Q: What is the target?

A: It is ALG13, a UDP-N-acetylglucosamine transferase subunit from the fungal family Trichosporonaceae.

Q: The starting sequences are these.

Target: MSTQTQTKGKTLLVTVGSTQFAELSDAVLAESTIAALRAAGVSTLIVQLGFAPIPAHVAAVVGREGGKGEVGGLRVEVMRYTGSPGEMDALMRSADGVVSHAGSGSILAALRMPRPLLVVPNDALMDDHQQELAEALKEGGYLSVSDVDQLAAGVQEMFGTQHKPFPPAKPERFAAILDETAGFV

Binder, a 66-residue miniprotein: MSEKEALLRFLEQLKSLVDDGESAEHFRRFIRGVRKRAMKKSPKEIRKRIREAIREYLGVDLPLSR

In silico complex, binder last:
Amino acid sequence: MSTQTQTKGKTLLVTVGSTQFAELSDAVLAESTIAALRAAGVSTLIVQLGFAPIPAHVAAVVGREGGKGEVGGLRVEVMRYTGSPGEMDALMRSADGVVSHAGSGSILAALRMPRPLLVVPNDALMDDHQQELAEALKEGGYLSVSDVDQLAAGVQEMFGTQHKPFPPAKPERFAAILDETAGFV
Amino acid sequence: MSEKEALLRFLEQLKSLVDDGESAEHFRRFIRGVRKRAMKKSPKEIRKRIREAIREYLGVDLPLSR
């Protein structure tokens, strides 16, 4: 017996950029997390995981090097890398929300677009600077933060939060300060 | 590591915050200048000015402490 839904489910994109973050991909692809994401209204899960291993229960459906299939009632797409920054931008535009490592480039891309963003820090790879940035942006109301142990709750909070719009860039002040500072080099 | 190498690492970490194409190219030129030339000002002064530049560019108050 099939049941038709009255509303389109959400697409969630999970990205690790150019890093390895097996803890994030393992957590988001865990059977319990997939069930919780479906209960939260996610119907499509796209995971870009670099060289991280694809969990066996997912690989049995999507292939060892990635692909598409149904896992736990979700449409799951797994890929190792995108071919260009434009392809990642297209994935972010296709998603209703983004889960990302704490890379500044991924953070800013999502905030400028905009897309709701949940940052999951990778303590093994993140330096103090990236951690300070993520916390400051969370405190400012621009994004959500969680660890891998609370990932499904973090996603639900992200979708339920009206994040503050990120301001547009102000290049004139930036250029002036750079030019003044270059005279000091 | 040297003070100049630490400064360059700090600057390199900030490149992705400058996402406007013209501004990004300007910042890359600035970093190349720091790399190629003898410094007239302390790395501390340069860090302070670049923190200010990034805050002005983004329009948000970030604690860029390194």
């Amino acid at each position: 017996m099939s049941t038709q839904t009255q509303t389109k489910g959400k697409t969630l994109l999970v990205t690790v950029g150019s890093t390895q973050f097996a803890e994030l991909s393992d957590a988001v692809l865990a059977e319990s997390t997939i069930a919780a994401l479906r209960a939260a209204g996610v119907s499509t899960l796209i995971v870009q995981l670099g060289f991280a291993p694809i969990p066996a229960h997912v690989a049995a459906v999507v292939g060892r090097e990635g692909g598409k299939g149904e896992v736990g009632g979700l449409r799951v797409e797994v890929m190792r890398y995108t071919g260009s920054p434009g392809e990642m931008d297209a994935l972010m535009r296709s998603a209703d929300g983004v889960v990302s490592h704490a890379g500044s480039g991924s953070i800013l891309a999502a905030l400028r677009m905009p897309r709701p963003l949940l940052v999951v820090p990778n303590d093994a790879l993140m330096d103090d600077h990236q951690q300070e940035l993520a916390e400051a942006l969370k405190e400012g109301g621009y994004l959500s933060v969680s660890d891998v142990d609370q990932l499904a709750a973090g996603v639900q909070e992200m979708f339920g939060t009206q994040h503050k719009p990120f301001p547009p860039a102000k290049p004139e002040r930036f250029a002036a300060i750079l030019d003044e500072t270059a005279g000091f080099v | 590591m040297s003070e100049k190498e630490a400064l360059l690492r700090f600057l390199e970490q900030l490149k992705s915050l400058v996402d406007d194409g013209e501004s990004a190219e300007h910042f890359r030129r600035f970093i190349r200048g720091v790399r190629k030339r003898a410094m007239k000002k302390s790395p501390k002064e340069i860090r302070k000015r670049i923190r200010e530049a990034i805050r002005e560019y983004l329009g948000v108050d970030l604690p860029l402490s390194r």

Where do they meet?

A: The site spans helical stretches of the target around L108, L133 and F174, plus nearby loops. Every residue numbered above 100 belongs to the target, and the rest to the binder. All structures and outcomes here are computed rather than measured, so real binding may differ. Each step is compared with the template, the best design so far.

Q: The first step is E to R at position 56. In the binder's third helix, E56 lies against target I177 and forms a salt bridge with R173. Should I expect binding to change?

A: Yes, the prediction is far worse, with no reliable placement of the binder. Reversing the charge probably turns attraction to R173 into repulsion.

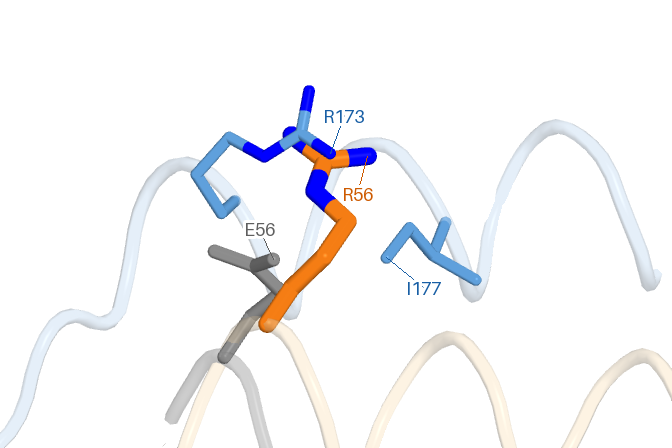
E to R at position 56, overlaid on the template near target R173 and I177, with the old side chain gray, the new one orange and target residues blue. The close-ups each come from a single predicted structure, whose polar contacts are dashed; the text goes by what most predictions agree on, which may be fewer bonds.

Q: In the second helix, F27 rests on target F174 and L178. What does F to Y at position 27 do to affinity?

A: It lowers predicted affinity sharply. Y27 has no lasting contact, and the binder shifts: its L7, F10 and L11 reach the target, while L17, D19 and S23 lose contacts. The added hydroxyl may be hard to accommodate against such a greasy surface.

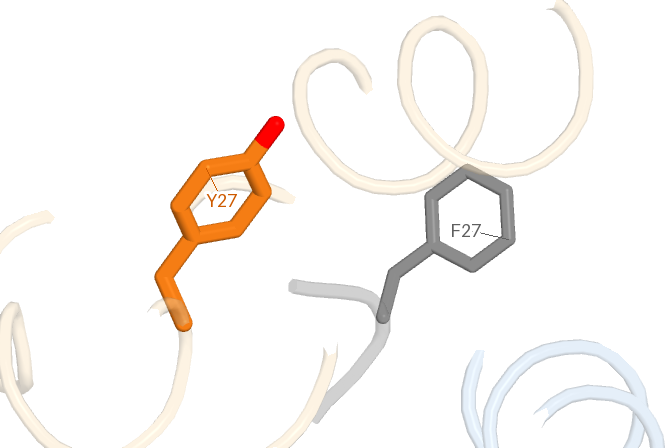
F to Y at position 27, with the template overlaid on the variant's pose.

Q: Next come F to M at position 27, K to R at 40, R to Y at 49 and E to D at 52. Besides the F27 contacts, K40 touches target V185, R49 pairs with E180 and touches I177 and T181, and E52 pairs with R173 and touches I177. Does this leave binding intact?

A: No, predicted binding is badly impaired, and no convincing complex emerges. Losing the aromatic ring and disturbing the charge pairs could both matter, but the effects cannot be separated.

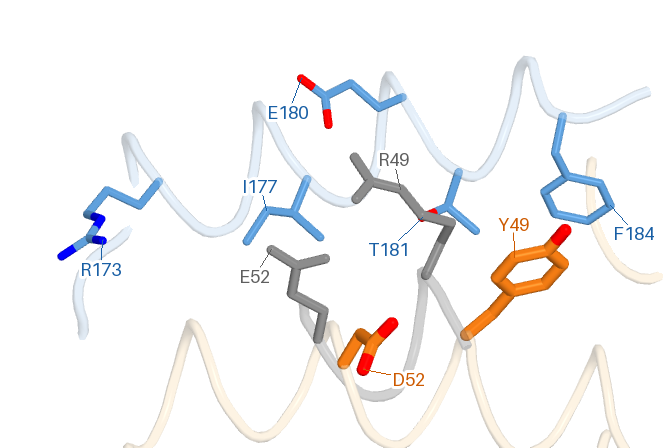
R to Y at position 49 and E to D at 52, near target R173, I177 and E180.

Q: In the binder's tail, the backbone of S65 hydrogen-bonds to target E132. Can I order S to H at position 65 without worrying about losing binding?

A: By the prediction, yes: binding holds steady. H65 leans against E132 in place of that bond, and binder R37 gains a hydrogen bond to the backbone of target A182. The tail seems tolerant here, but the template keeps its serine.

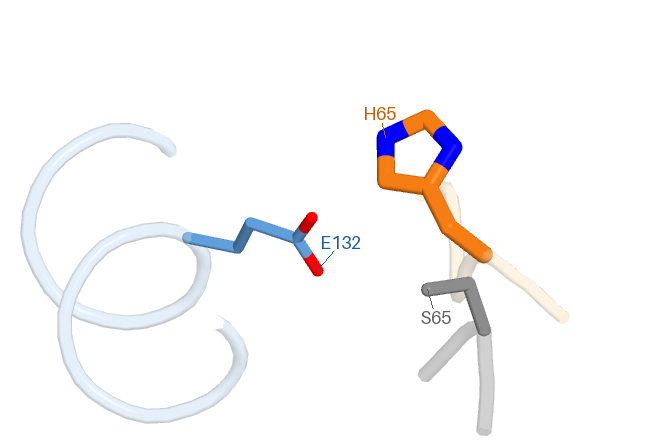
S to H at position 65, beside target E132.

Q: Take F to W at position 27, A to T at 53, I to L at 54 and L to F at 58. F27 and A53 touch target F174, along with L178 and I177 respectively. I54 grazes F174, and L58 meets L108 and F166. Should I expect binding to stay intact or change?

A: Expect a large change for the worse, with no dependable pose. Most of these side chains grow, so crowding is plausible, though no single mutation can be blamed.

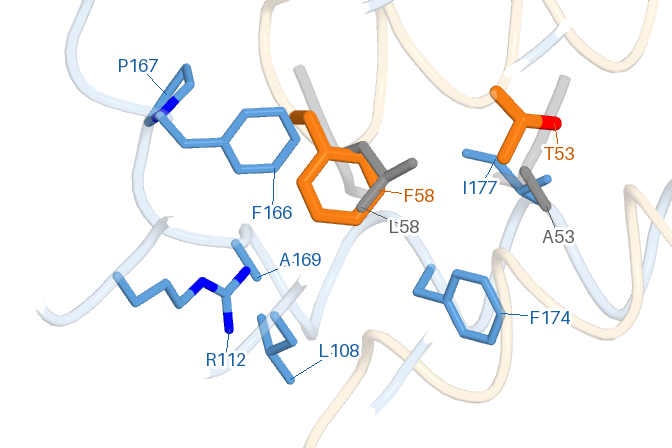
L to F at position 58 and A to T at 53, near target L108, F166, F174 and I177.

Q: H26 lies on target A175 and L178 and hydrogen-bonds to D179. What does H to Y at position 26 do to affinity?

A: Nothing meaningful in the prediction, so H26 stays. Y26 keeps the packing but loses the hydrogen bond, while contacts around the target's F184 and V185 reshuffle. That bond appears dispensable when another ring covers the same surface.

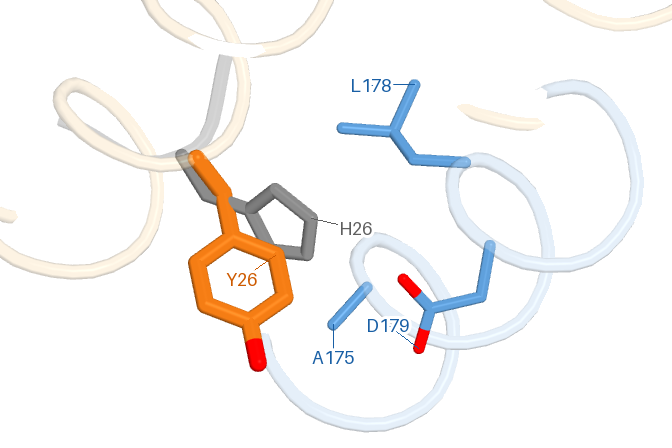
H to Y at position 26, near target A175, L178 and D179.

Q: Now D to E at position 20, M to R at 39, E to Q at 52 and E to N at 56. D20 and M39 only brush target P171 and V185, respectively, while both glutamates pair with R173. Does this leave binding intact?

A: No, modelled binding falls steeply and the binder has no trustworthy position. Removing the acids facing R173 is a likely contributor, consistent with the charge reversal at 56, though the other mutations may share responsibility.

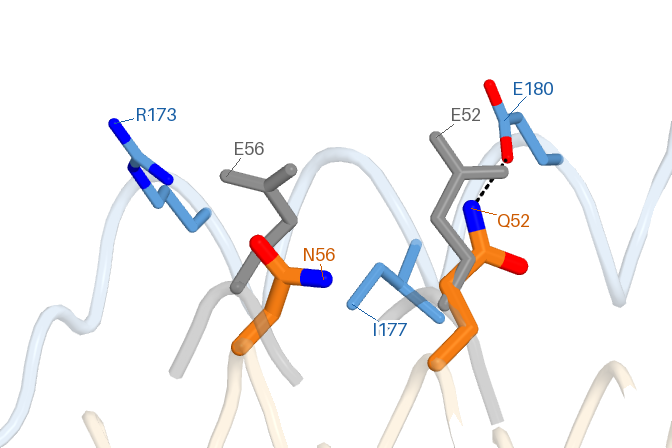
E to N at position 56 and E to Q at 52, near target R173, I177 and E180.

Q: In the first helix, L17 sits against target S104 and L133. Can I order L to I at position 17 without losing binding?

A: Yes, predicted binding is about the same, and the template is unchanged. I17 only skims target S104, L108 and H129. Keeping a hydrophobic side chain may be enough to compensate for the looser fit.

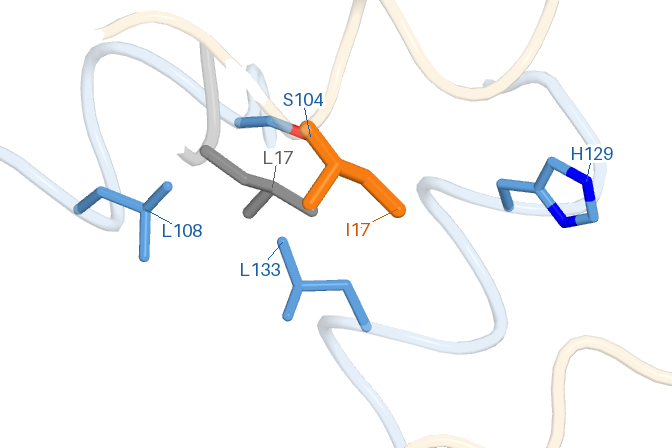
L to I at position 17, near target S104, L108, H129 and L133.

Q: Consider L to M at position 17, S to D at 23, E to D at 56 and P to V at 63. L17 touches target S104 and L133, S23 touches F174, E56 pairs with R173, and P63 touches A136. Should I expect a change in binding?

A: Yes, a large predicted loss, with no credible docking. Aspartate at 23 would put charge beside a hydrophobic ring, and at 56 it might fall short of R173. Neither explanation is tested alone.

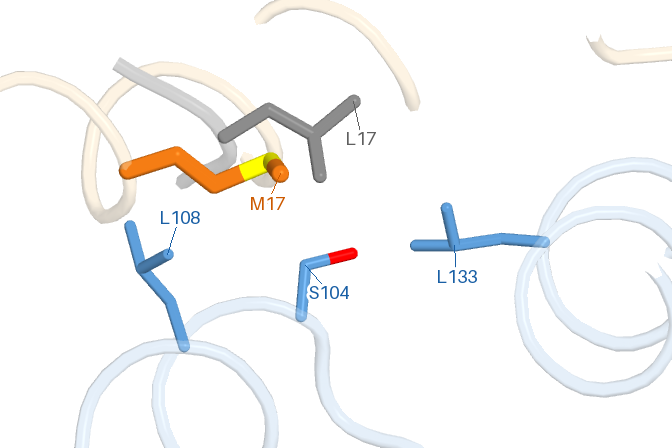
L to M at position 17, near target S104, L108 and L133.

Q: Y57 packs against target A169 and F174, and its backbone hydrogen-bonds to that of K170. What does Y to V at position 57 do to affinity?

A: It greatly lowers computed affinity and leaves the pose uncertain. Valine can still form backbone bonds, but it probably cannot fill the space that tyrosine occupies, and it is less comfortable in a helix.

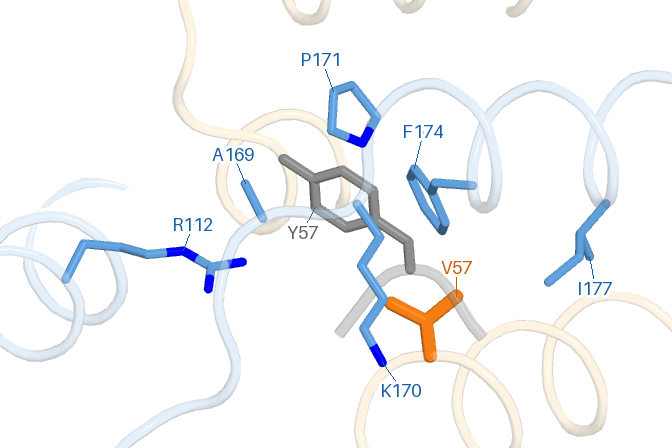
Y to V at position 57, near target A169, K170 and F174.

Q: F30 covers target L178, T181, A182 and V185. Does F to Y at position 30 leave binding intact?

A: No, the prediction is much worse, without a settled complex. Tyrosine adds only a hydroxyl, which suggests that this largely nonpolar patch has little tolerance for a polar group.

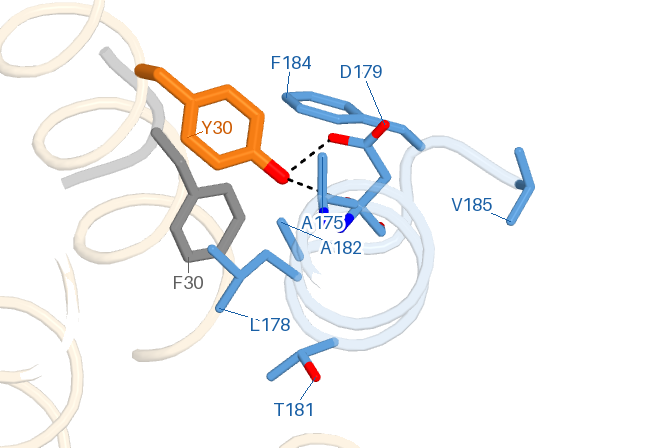
F to Y at position 30, near target L178, T181, A182 and V185.

Q: On that same patch, can I order F to Q at position 30 without losing binding?

A: No, binding is expected to drop heavily, again with no reliable pose. Glutamine is both smaller and polar. Together with tyrosine, it points to a need for a nonpolar surface here.

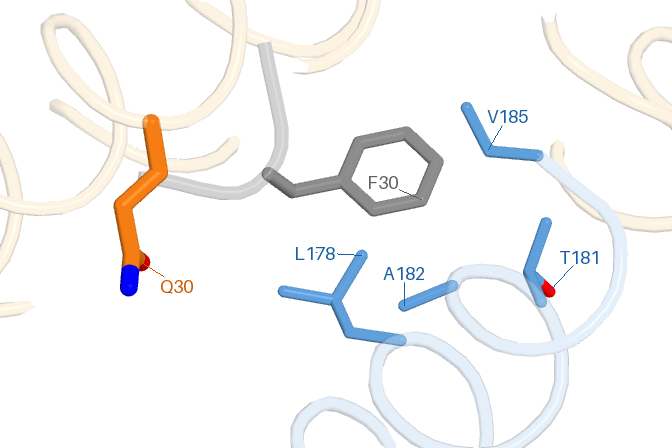
F to Q at position 30, overlaid on the template near target L178, T181, A182 and V185.

Q: Back at L17, which touches target S104 and L133, should I expect L to F at position 17 to change binding?

A: Yes, for the better in the prediction, and this becomes the template. F17 touches the same residues. Its broad ring may fill the space more fully than leucine or isoleucine does.

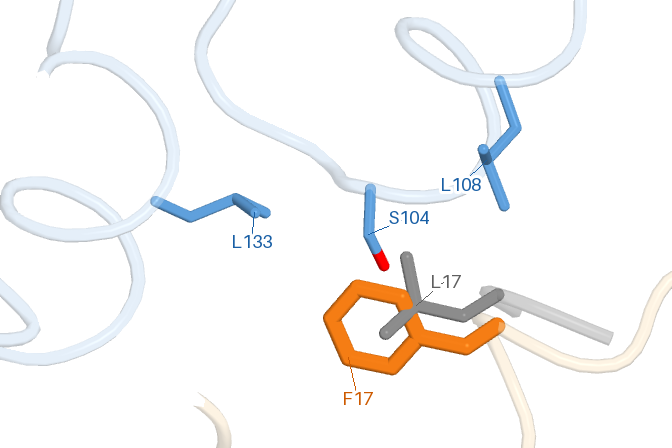
L to F at position 17, near target S104, L108 and L133.

Q: I54 has only a glancing contact with target F174. What does I to L at position 54 do to affinity?

A: Predicted affinity holds steady, so I54 stays. L54 packs more fully on F174, without evident benefit. This suggests that leucine alone did not cause the loss when it came with mutations at 27, 53 and 58.

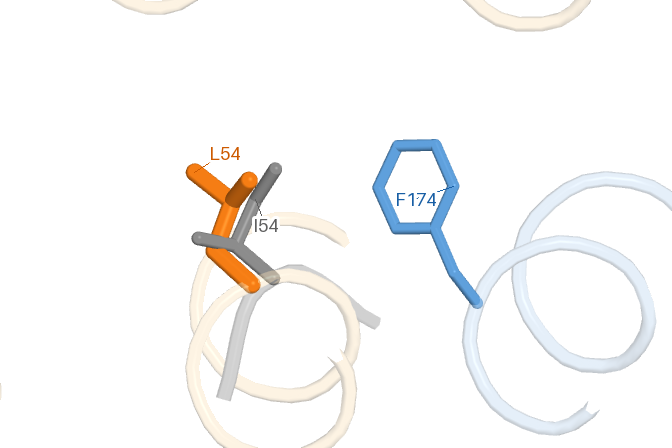
I to L at position 54, beside target F174.

Q: Next are S to E at position 23, K to S at 40, Y to F at 57 and L to N at 62. S23 touches target F174, K40 touches V185, and L62 touches L133. Y57 meets A169, P171, F174 and the K170 backbone. Does this leave binding intact?

A: No, it is predicted to be far weaker, with no convincing placement. Putting charge beside F174 and an amide beside L133 may be costly. This combination cannot tell us whether Y57 needs its hydroxyl.

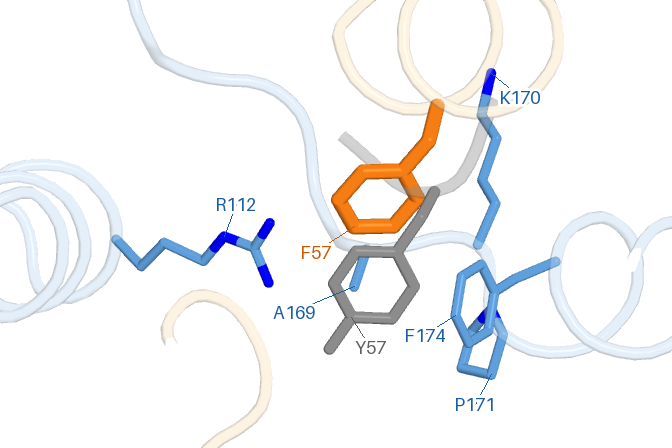
Y to F at position 57, overlaid on the template near target A169, K170, P171 and F174.

Q: Take S to P at position 16, K to Y at 41, P to K at 63 and R to N at 66. S16 hydrogen-bonds to target S104, K41 touches F184, P63 touches A136, and R66 grazes H129. Can I order this without losing binding?

A: Yes, computed binding is essentially level, and the template stays. P16 loses the hydrogen bond, Y41 settles on target T181, K63 brushes E132, and N66 has no persistent partner. Several contacts with target V185 disappear, while binder M39, I46 and S65 gain contacts. Gains and losses may cancel.

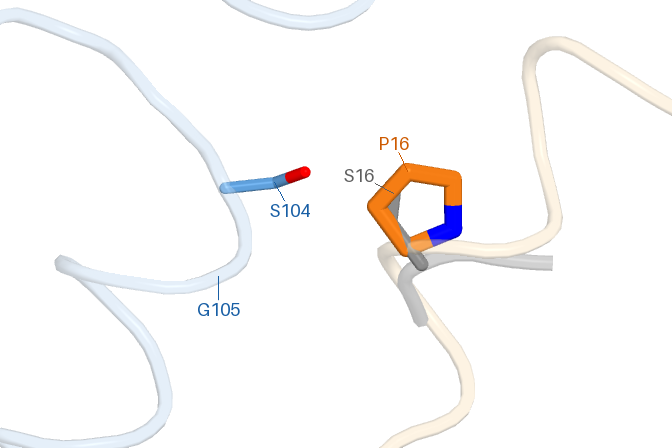
S to P at position 16, near target S104 and G105.

Q: With P63 resting on target A136, should I expect P to K at position 63, on its own, to change binding?

A: Yes, predicted binding improves, and K63 joins F17 in the template. The lysine makes no stable contact, so contacts do not explain the gain. A more flexible tail or attraction to the nearby acidic surface might help, an effect perhaps masked by the other mutations in the previous step.

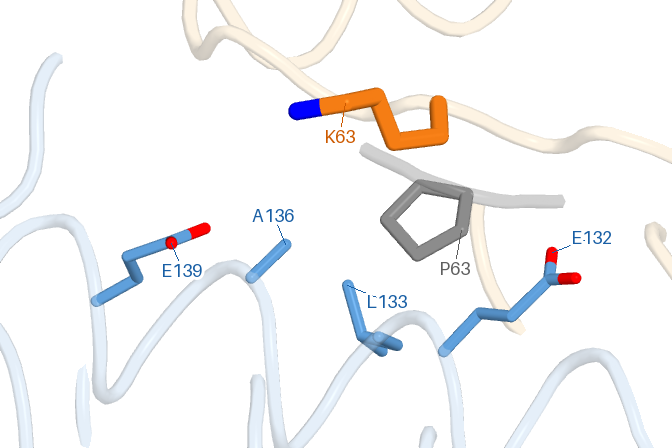
P to K at position 63, near target E132, L133, A136 and E139.

Q: Now M to N at position 39, R to N at 55, V to I at 60 and L to V at 62. M39 and R55 have no regular target partners, V60 touches target L137 and F166, and L62 touches L133. What does this do to affinity?

A: It raises predicted affinity, and all four are carried forward. I60 now also reaches target Y142 and P167, V62 moves to A136 and E139, and the asparagines stay clear of the target. Binder D61 gains a salt bridge with target K164, and Q13 and L64 gain packing, while contacts with V185 are lost. The tail may be better seated, but no one mutation earns the credit.

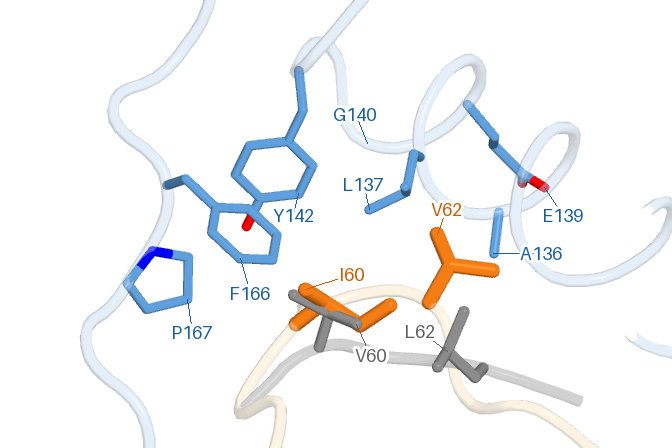
V to I at position 60 and L to V at 62, near target A136, L137, E139, Y142, F166 and P167.

Q: Which design is best overall?

A: The one just described, carrying F17, N39, N55, I60, V62 and K63. It is predicted to bind far better than the start, with a confidently modelled interface.

Final binder: MSEKEALLRFLEQLKSFVDDGESAEHFRRFIRGVRKRANKKSPKEIRKRIREAINEYLGIDVKLSR

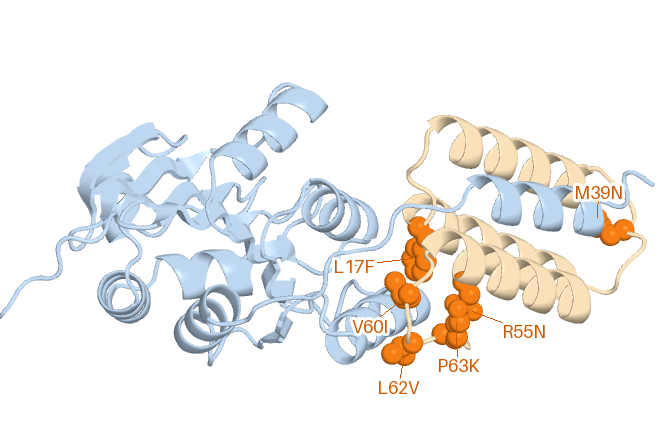
The final complex, with the target pale blue, the binder pale orange and side chains that differ from the start as orange spheres.

Q: What does this target want from a binder?

A: The predictions favor nonpolar cover for the target helix running through F174, I177 and L178. That means phenylalanine at binder positions 27 and 30, with tyrosine at 57 beside A169 and F174. They also favor glutamate at 56 opposite target R173, and phenylalanine at 17 against S104 and L133.

In the tail, they favor lysine over proline at 63. Hydrophobic I60 and V62 fit too, though they are supported only as part of a group. Positions 26, 54 and 65 tolerate the substitutions tried, and contact with target V185 appears expendable.

The predictions argue against tyrosine at 27, polar groups at 30, shrinking 57 to valine and positive charge at 56. Acids at 23 are also suspect, though they appear only alongside other mutations.